Student: Which surface of the target, a protein adenylyltransferase, does this nanobody cover? I number each chain sequentially, without an antibody scheme.

Target: MNKESAELNRIKPKIVRILKKYGVKKAGIFGSYARGEQKKRSDIDILAQIPKSVNLYDFIGIKQDLEEALGKKVDLVEYGYIRLELKNRILREEVKII

Starting binder: QVQLVETGGGSVQAGDSLTLSCAASERNAILYSMGWYRQVPGKEREPVAALNARYGITNYADSVEGRFTISRDNAKNTMYLRMSSLKPEDTAVYYCAALYVLPPASTEVYWGQGTQVTVSS

Predicted complex (target, then binder):
């Protein structure tokens, strides 16, 4: 069995539930979890379209909720803030979840 | 790396005003949002005020709305918290916080070391 697919499928529902609570309507996973190269200590890299109404406190709250639910460090990045030179690579590997 | 340095704390009387400053050093990073938290010993940090850098949207805790004003001087890369009509309940350590997007594609929260504000009756 492909362990990458099982782990990704296990974490996706938790991520989706939390992101929708904050009004996120578009999101994906990138990085090692998307490539199936994650290790036990790997961060979980998440792209999200963050609502304009989300302030600093909301953003910190999203990261905290995600990290608490997943037991891992989460790197949360808005689509509009991907550096241009990395955009094609990151979007190509992205696994859309919302 | 981004470093945040708060200044402007001190001891004042109830009803007085005080302005806190948060100067940021930044290198190859894009500011996303910034704000102020405060903490009373034995309690959790609580939000005070926030500023979205992209849209200029401000938010305030109910307990400070109408009395506190957050602002930013882009030229000096400095954020301010103007506190007026101070109450003893505003006594706390005030922390500035900022959310920066770093290369290649990570978003990180930075905290200042804190500055004490004490409001006497």
């Amino acid at each position: 069995m492909n362990k990458e697919s099982a782990e990704l499928n296990r974490i996706k529902p938790k991520i989706v539930r939390i992101l929708k609570k904050y009004g996120v309507k578009k999101a994906g996973i990138f990085g090692s979890y998307a490539r199936g190269e994650q290790k036990k200590r790997s961060d979980i890299d998440i792209l999200a379209q963050i609502p304009k109404s989300v302030n600093l406190y909301d953003f910190i709250g999203i990261k905290q909720d995600l990290e608490e639910a997943l037991g891992k460090k989460v790197d949360l990045v808005e689509y509009g803030y991907i550096r241009l030179e990395l955009k094609n690579r990151i979007l190509r590997e992205e696994v859309k979840i919302i | 790396q981004v470093q945040l340095v708060e200044t402007g704390g001190g001891s004042v009387q109830a009803g007085d005003s005080l302005t806190l400053s948060c100067a940021a050093s930044e290198r190859n990073a894009i500011l996303y949002s910034m704000g102020w938290y405060r903490q009373v010993p034995g309690k959790e940090r609580e939000p005070v005020a926030a500023l979205n850098a992209r849209y200029g949207i401000t938010n305030y805790a109910d307990s400070v709305e109408g009395r506190f004003t957050i602002s930013r001087d882009n030229a000096k890369n400095t954020m301010y918290l103007r506190m007026s009509s101070l109450k003893p309940e505003d006594t706390a350590v005030y922390y500035c916080a900022a959310l920066y997007v770093l290369p290649p594609a990570s978003t990180e929260v930075y905290w200042g070391q804190g500055t004490q504000v004490t409001v006497s009756s």

Tutor: It covers the target's helical L56, Y57, F59 and I60, a strand from D75 to E78, and nearby Y81 and R83. Every structure and outcome here is computed, with no experiment behind it. The starting design is our first reference.

Student: Is the N28G/S106V mutant predicted to bind more strongly than the reference, or more weakly?

Tutor: Neither; it comes out equivalent. In CDR1, glycine loses asparagine's side-chain hydrogen bond to target R83 but keeps the backbone one. In CDR3, valine packs against target D75, which serine only grazes. The reference stays.

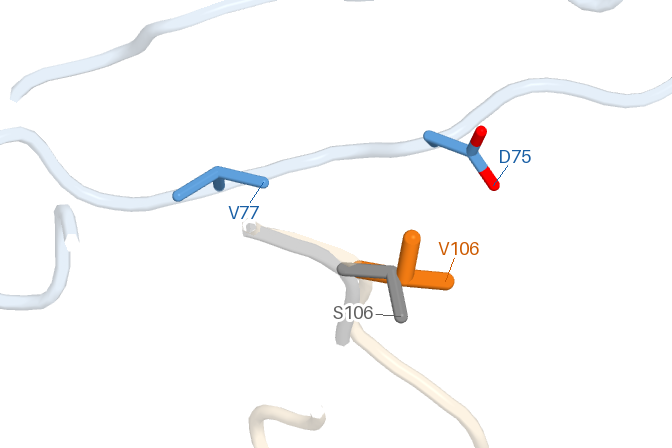
S106V beside target D75 and V77, with the old side chain gray, the new one orange and target residues blue. Dashes in these pictures mark polar contacts in a single prediction; only those that persist from model to model count as bonds in the text.

Student: Any binding penalty from R54Y/A97N/L102E/S106T?

Tutor: Yes, a large predicted penalty. The original residues only skim the target: R54 at E78 and Y81, A97 at L56, L102 at R83, and S106 at D75 and V77. The mutant has no reliable pose, so contacts cannot explain the loss.

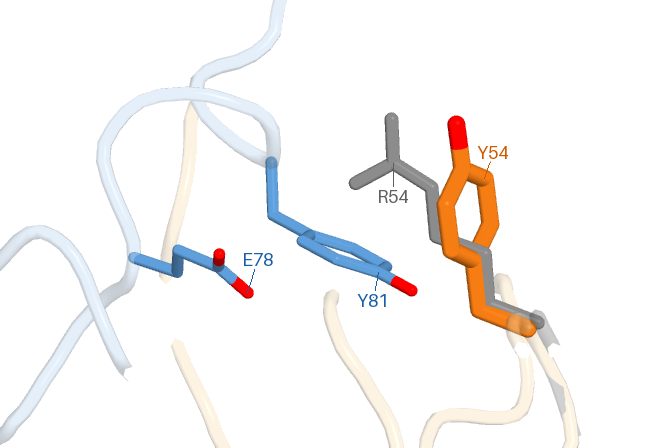
R54Y laid onto the reference pose, near target E78 and Y81.

Student: Does Y32R/A53V cost us anything in binding?

Tutor: No, it gains a great deal in the prediction. Binder Y32 in CDR1 hydrogen-bonds to target E78 and packs against it, F59 and Y81. Arginine keeps the Y81 packing and makes a salt bridge with E78. Position 53 has no steady contact either way, so the charge pairing is the likelier cause, though it isn't isolated. This becomes the reference.

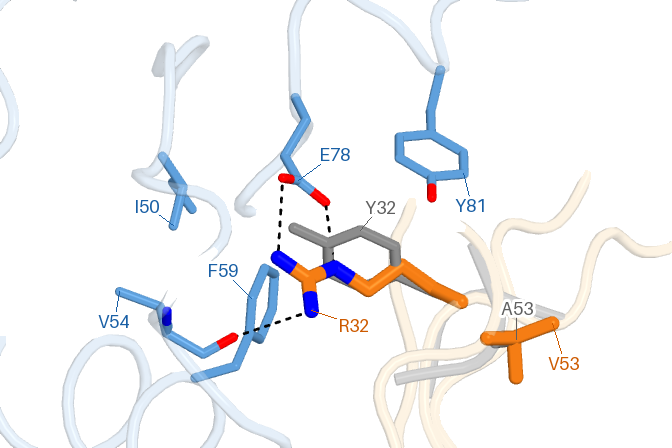
Y32R/A53V with target F59, E78 and Y81.

Student: After L99V/A105G, how well should this binder bind?

Tutor: Probably about as well as before. In CDR3, the shorter valine keeps target F59 but loses L56, and glycine gives up alanine's packing on target F30. Meanwhile binder S106 and T107 gain hydrogen bonds to target D75 and K63, perhaps compensating. We keep the reference.

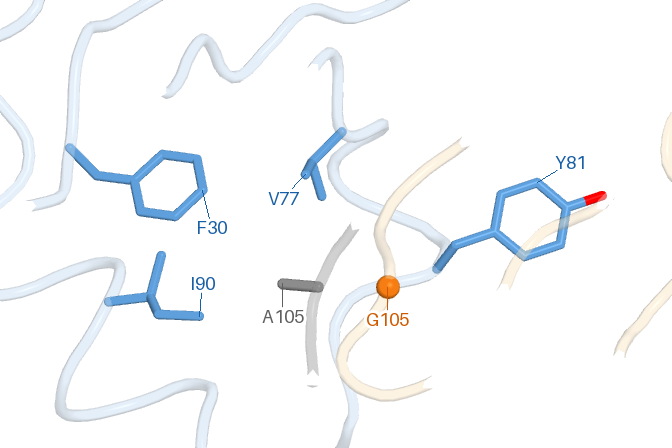
A105G near target F30, V77 and Y81.

Student: What's the likely effect of A50Y/L102E/P103Y/E108D?

Tutor: Likely a large loss in binding, with no dependable pose. Binder A50 in CDR2 lies beside target N55 and L56, where tyrosine may not fit. Binder P103 rests on target R83, which L102 grazes, and shortening E108 could strain its salt bridge to target K73.

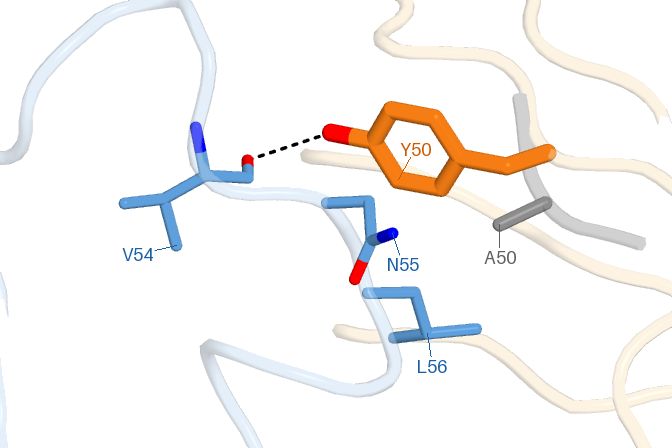
A50Y beside target V54, N55 and L56.

Student: Does S33Y/A50H/R54Y/L99E make the binder stickier?

Tutor: No, it is predicted to be far less sticky, and its placement is uncertain. Binder L99 packs against target L56 and F59, a greasy spot where burying glutamate would be costly. Rings replacing binder S33 and A50 might crowd target L56, while R54's packing on target Y81 is also at stake.

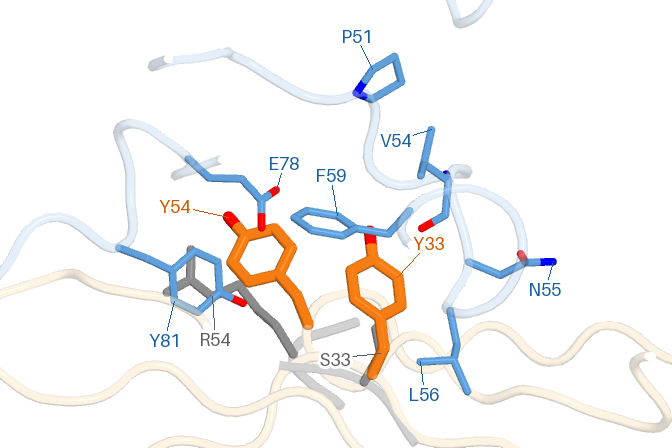
R54Y and S33Y laid onto the reference pose, near target L56, F59 and Y81.

Student: Is R54I/V101K/P103Q/S106N a stronger binder or a weaker one?

Tutor: A much weaker one, by prediction. In the reference, R54 and V101 lean on target Y81, P103 on R83, and S106 on D75. Lysine might be repelled by target R83, and losing proline could loosen CDR3, but without a trustworthy pose those are guesses.

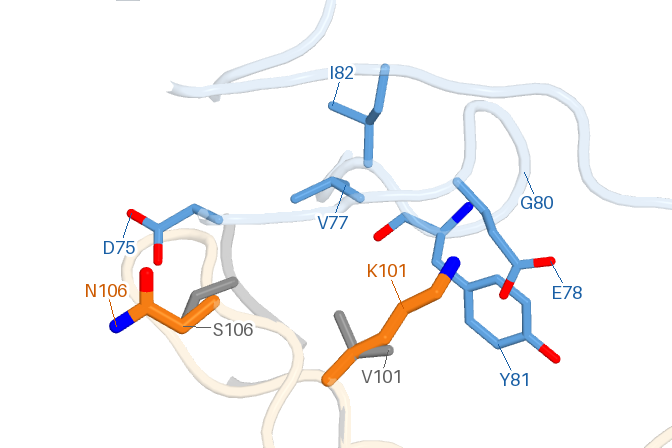
V101K and S106N laid onto the reference pose, near target D75, V77 and Y81.

Student: Is there a penalty for R54F/N59Q?

Tutor: Yes, a heavy computed penalty. Yet in CDR2, phenylalanine packs on target Y81 as arginine does, and glutamine keeps the packing on target N55 while adding a hydrogen bond. The contacts don't account for this result.

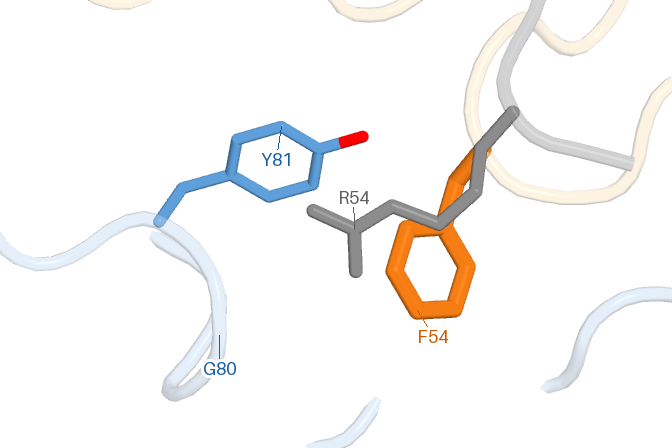
R54F beside target G80 and Y81.

Student: Does N28T/I30T/R32Y/A105G cost any binding?

Tutor: Yes, much of the predicted binding is lost. The threonines lose N28's hydrogen bonds to target R83 and I30's packing on target Y81. Tyrosine trades the salt bridge to target E78 for a hydrogen bond, although binder R54 picks up that bridge. Glycine again leaves target F30, a change tolerated earlier, so I suspect the CDR1 swaps.

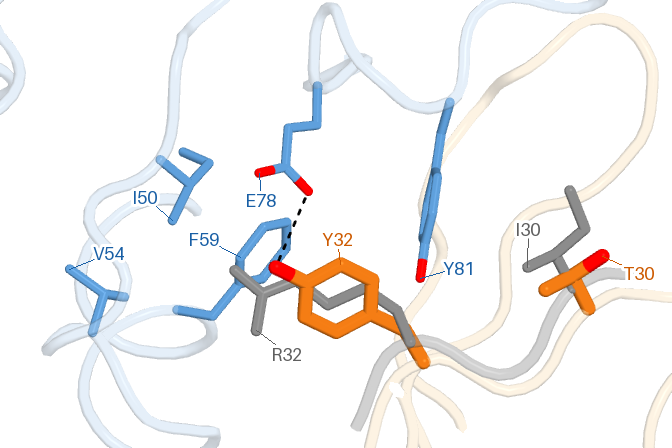
R32Y and I30T with target F59, E78 and Y81.

Student: How well should it bind after V101M/P103E?

Tutor: Probably less well than before. Methionine still packs on target Y81, but valine's backbone hydrogen bond to target R83 disappears. Glutamate keeps proline's contact with R83 and adds a salt bridge. However, binder L99 loses target L56 and T107 loses F59, suggesting that CDR3 shifts at a cost the new charge pair cannot repay.

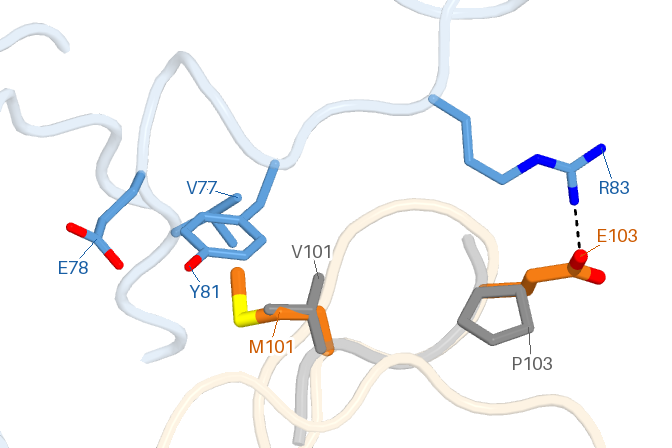
V101M/P103E near target Y81 and R83.

Student: What's the likely effect of L102Y/P104F/S106D/T107V?

Tutor: Likely a steep loss, with no convincing pose. Binder T107 packs on target F59 and hydrogen-bonds to the L76 backbone; valine has its shape but lacks the hydroxyl. Aspartate replacing S106 would face target D75 with like charge. The aromatic swaps add bulk where the binder just brushes target R83 and L86. Any could contribute.

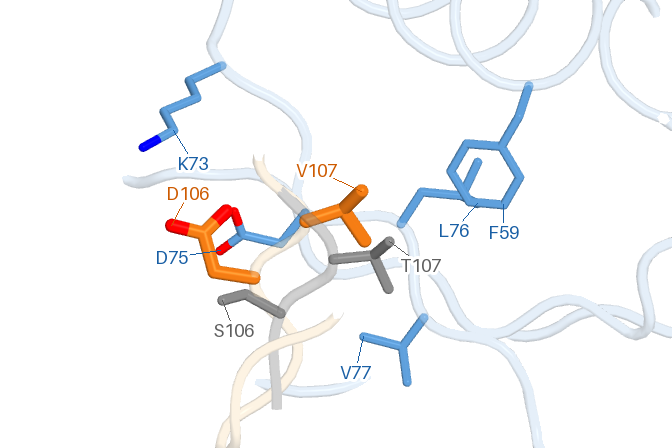
T107V and S106D near target F59, D75 and L76.

Student: Is the binder stickier with N28D/A50G/Y55D/L99P?

Tutor: No, far less sticky in the model, which finds no settled pose. Proline may distort the backbone where L99 meets target L56 and F59. The aspartates replace side chains touching target R83 and K52, and those potentially favorable charges don't rescue the mutant. Binder A50 has little side-chain contact to lose.

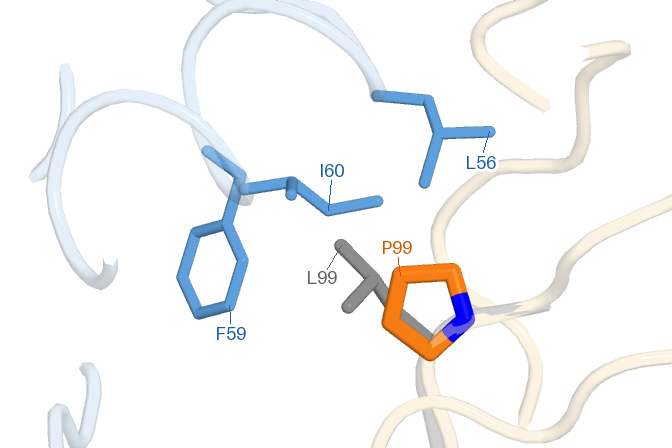
L99P near target L56, F59 and I60.

Student: Stronger or weaker with R32N/L99F?

Tutor: Predicted to be far weaker, with no reliable placement. Short, neutral asparagine cannot reproduce arginine's salt bridge to target E78. Phenylalanine is hydrophobic like leucine, but may be too bulky against target L56 and F59. The two effects cannot be separated.

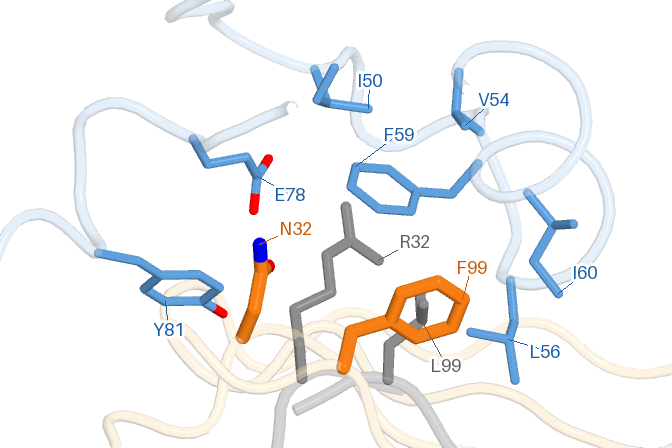
R32N/L99F with target L56, F59, E78 and Y81.

Student: Any penalty from M34G/Y55E/L99V/A105G?

Tutor: None; it's a predicted bonus. Position 34 only grazes target L56, before and after. Glutamate packs on target K52 as tyrosine does, with suitable charge but no modelled salt bridge. Valine again keeps F59, and glycine leaves F30 on the target. Binder N52 gains hydrogen bonds to the backbone of target K52 and V54, and binder W36 gains one to target Y57. Since L99V/A105G alone is neutral, M34G, Y55E or their interplay with that pair probably matters. This becomes the reference, with all four swaps.

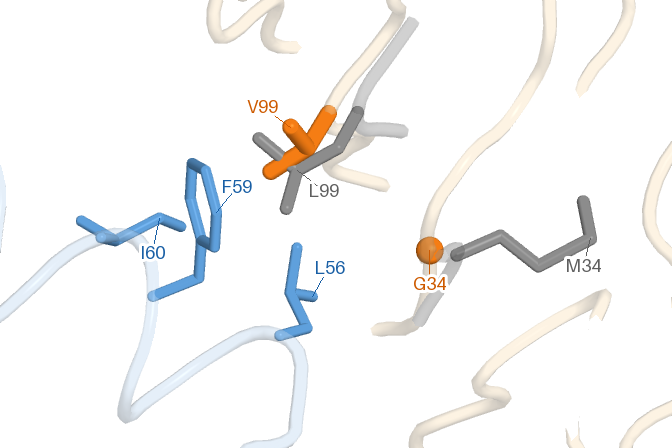
L99V and M34G near target L56, F59 and I60.

Student: Does R32I/N59L/P104W/T107Q cost us binding?

Tutor: Yes, binding is expected to fall. Isoleucine keeps target Y81 but loses F59 and the E78 salt bridge. Leucine cannot make asparagine's hydrogen bond to target N55. Tryptophan loses proline's packing on target L86 and its backbone bond to R83. Glutamine reaches target E78 but drops threonine's bonds to K63 and D75. A new bridge from binder R54 to target E78 apparently isn't enough.

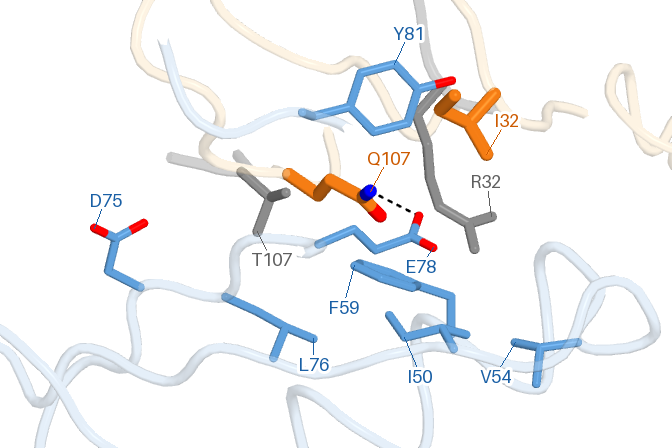
T107Q and R32I near target F59, D75, L76 and E78.

Student: After R32Y/R54G/E55Y/P104G, how well should it bind?

Tutor: Probably less well than the reference. Tyrosine 32 keeps the packing but offers target E78 only a hydrogen bond. Glycine 54 loses arginine's packing on target Y81 and its bond to the G80 backbone. Tyrosine 55 makes no steady contact with target K52, and glycine 104 loses its hold on target R83 and most contact with L86. The loss may be shared among them.

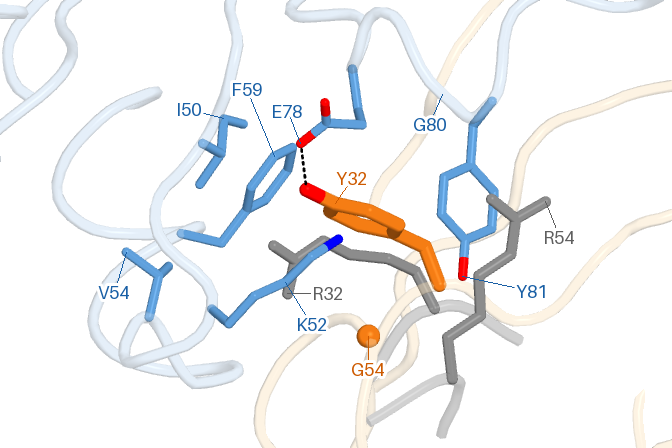
R32Y and R54G near target E78, G80 and Y81.

Student: Which design is best overall?

Tutor: The one carrying Y32R/M34G/A53V/Y55E/L99V/A105G. It has a confident modelled interface and is predicted to bind far better than the start.

Its sequence: QVQLVETGGGSVQAGDSLTLSCAASERNAILRSGGWYRQVPGKEREPVAALNVREGITNYADSVEGRFTISRDNAKNTMYLRMSSLKPEDTAVYYCAAVYVLPPGSTEVYWGQGTQVTVSS

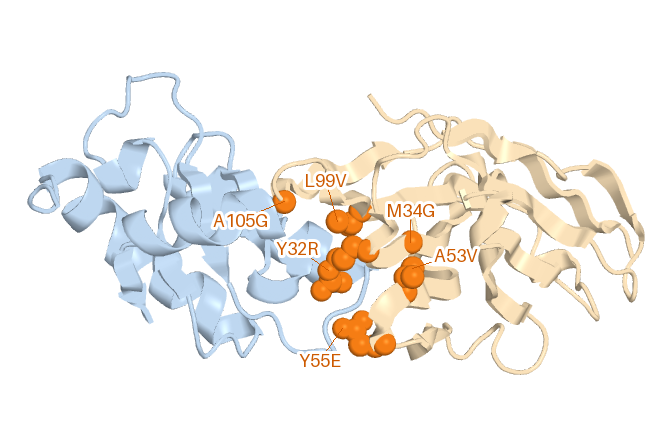
The final complex, with the target pale blue, the binder pale orange and changed side chains as orange spheres.

Student: So what does this target want from a binder?

Tutor: The predictions favor arginine at binder 32, pairing with target E78 while lying against F59 and Y81. Binder I30, R54 and V101 surround target Y81, and framework Y37 and P47 pack on target Y57. Binder 99 suits leucine or valine against target F59, with small residues at 33 and 50 near target L56 and Y57.

They also favor keeping the prolines at binder 103 and 104 by target R83 and L86, and T107's hydroxyl for the target's L76 backbone. At the edges, binder N52 and N59 supply hydrogen bonds, while E55 and E108 meet target K52 and K73.

They disfavor replacing R32 or R54, crowding target L56, and putting charge, proline or a ring at binder 99. Those warnings all come from combined swaps, so none is proven singly. Even an added salt bridge or hydrogen bond can accompany weaker predicted binding.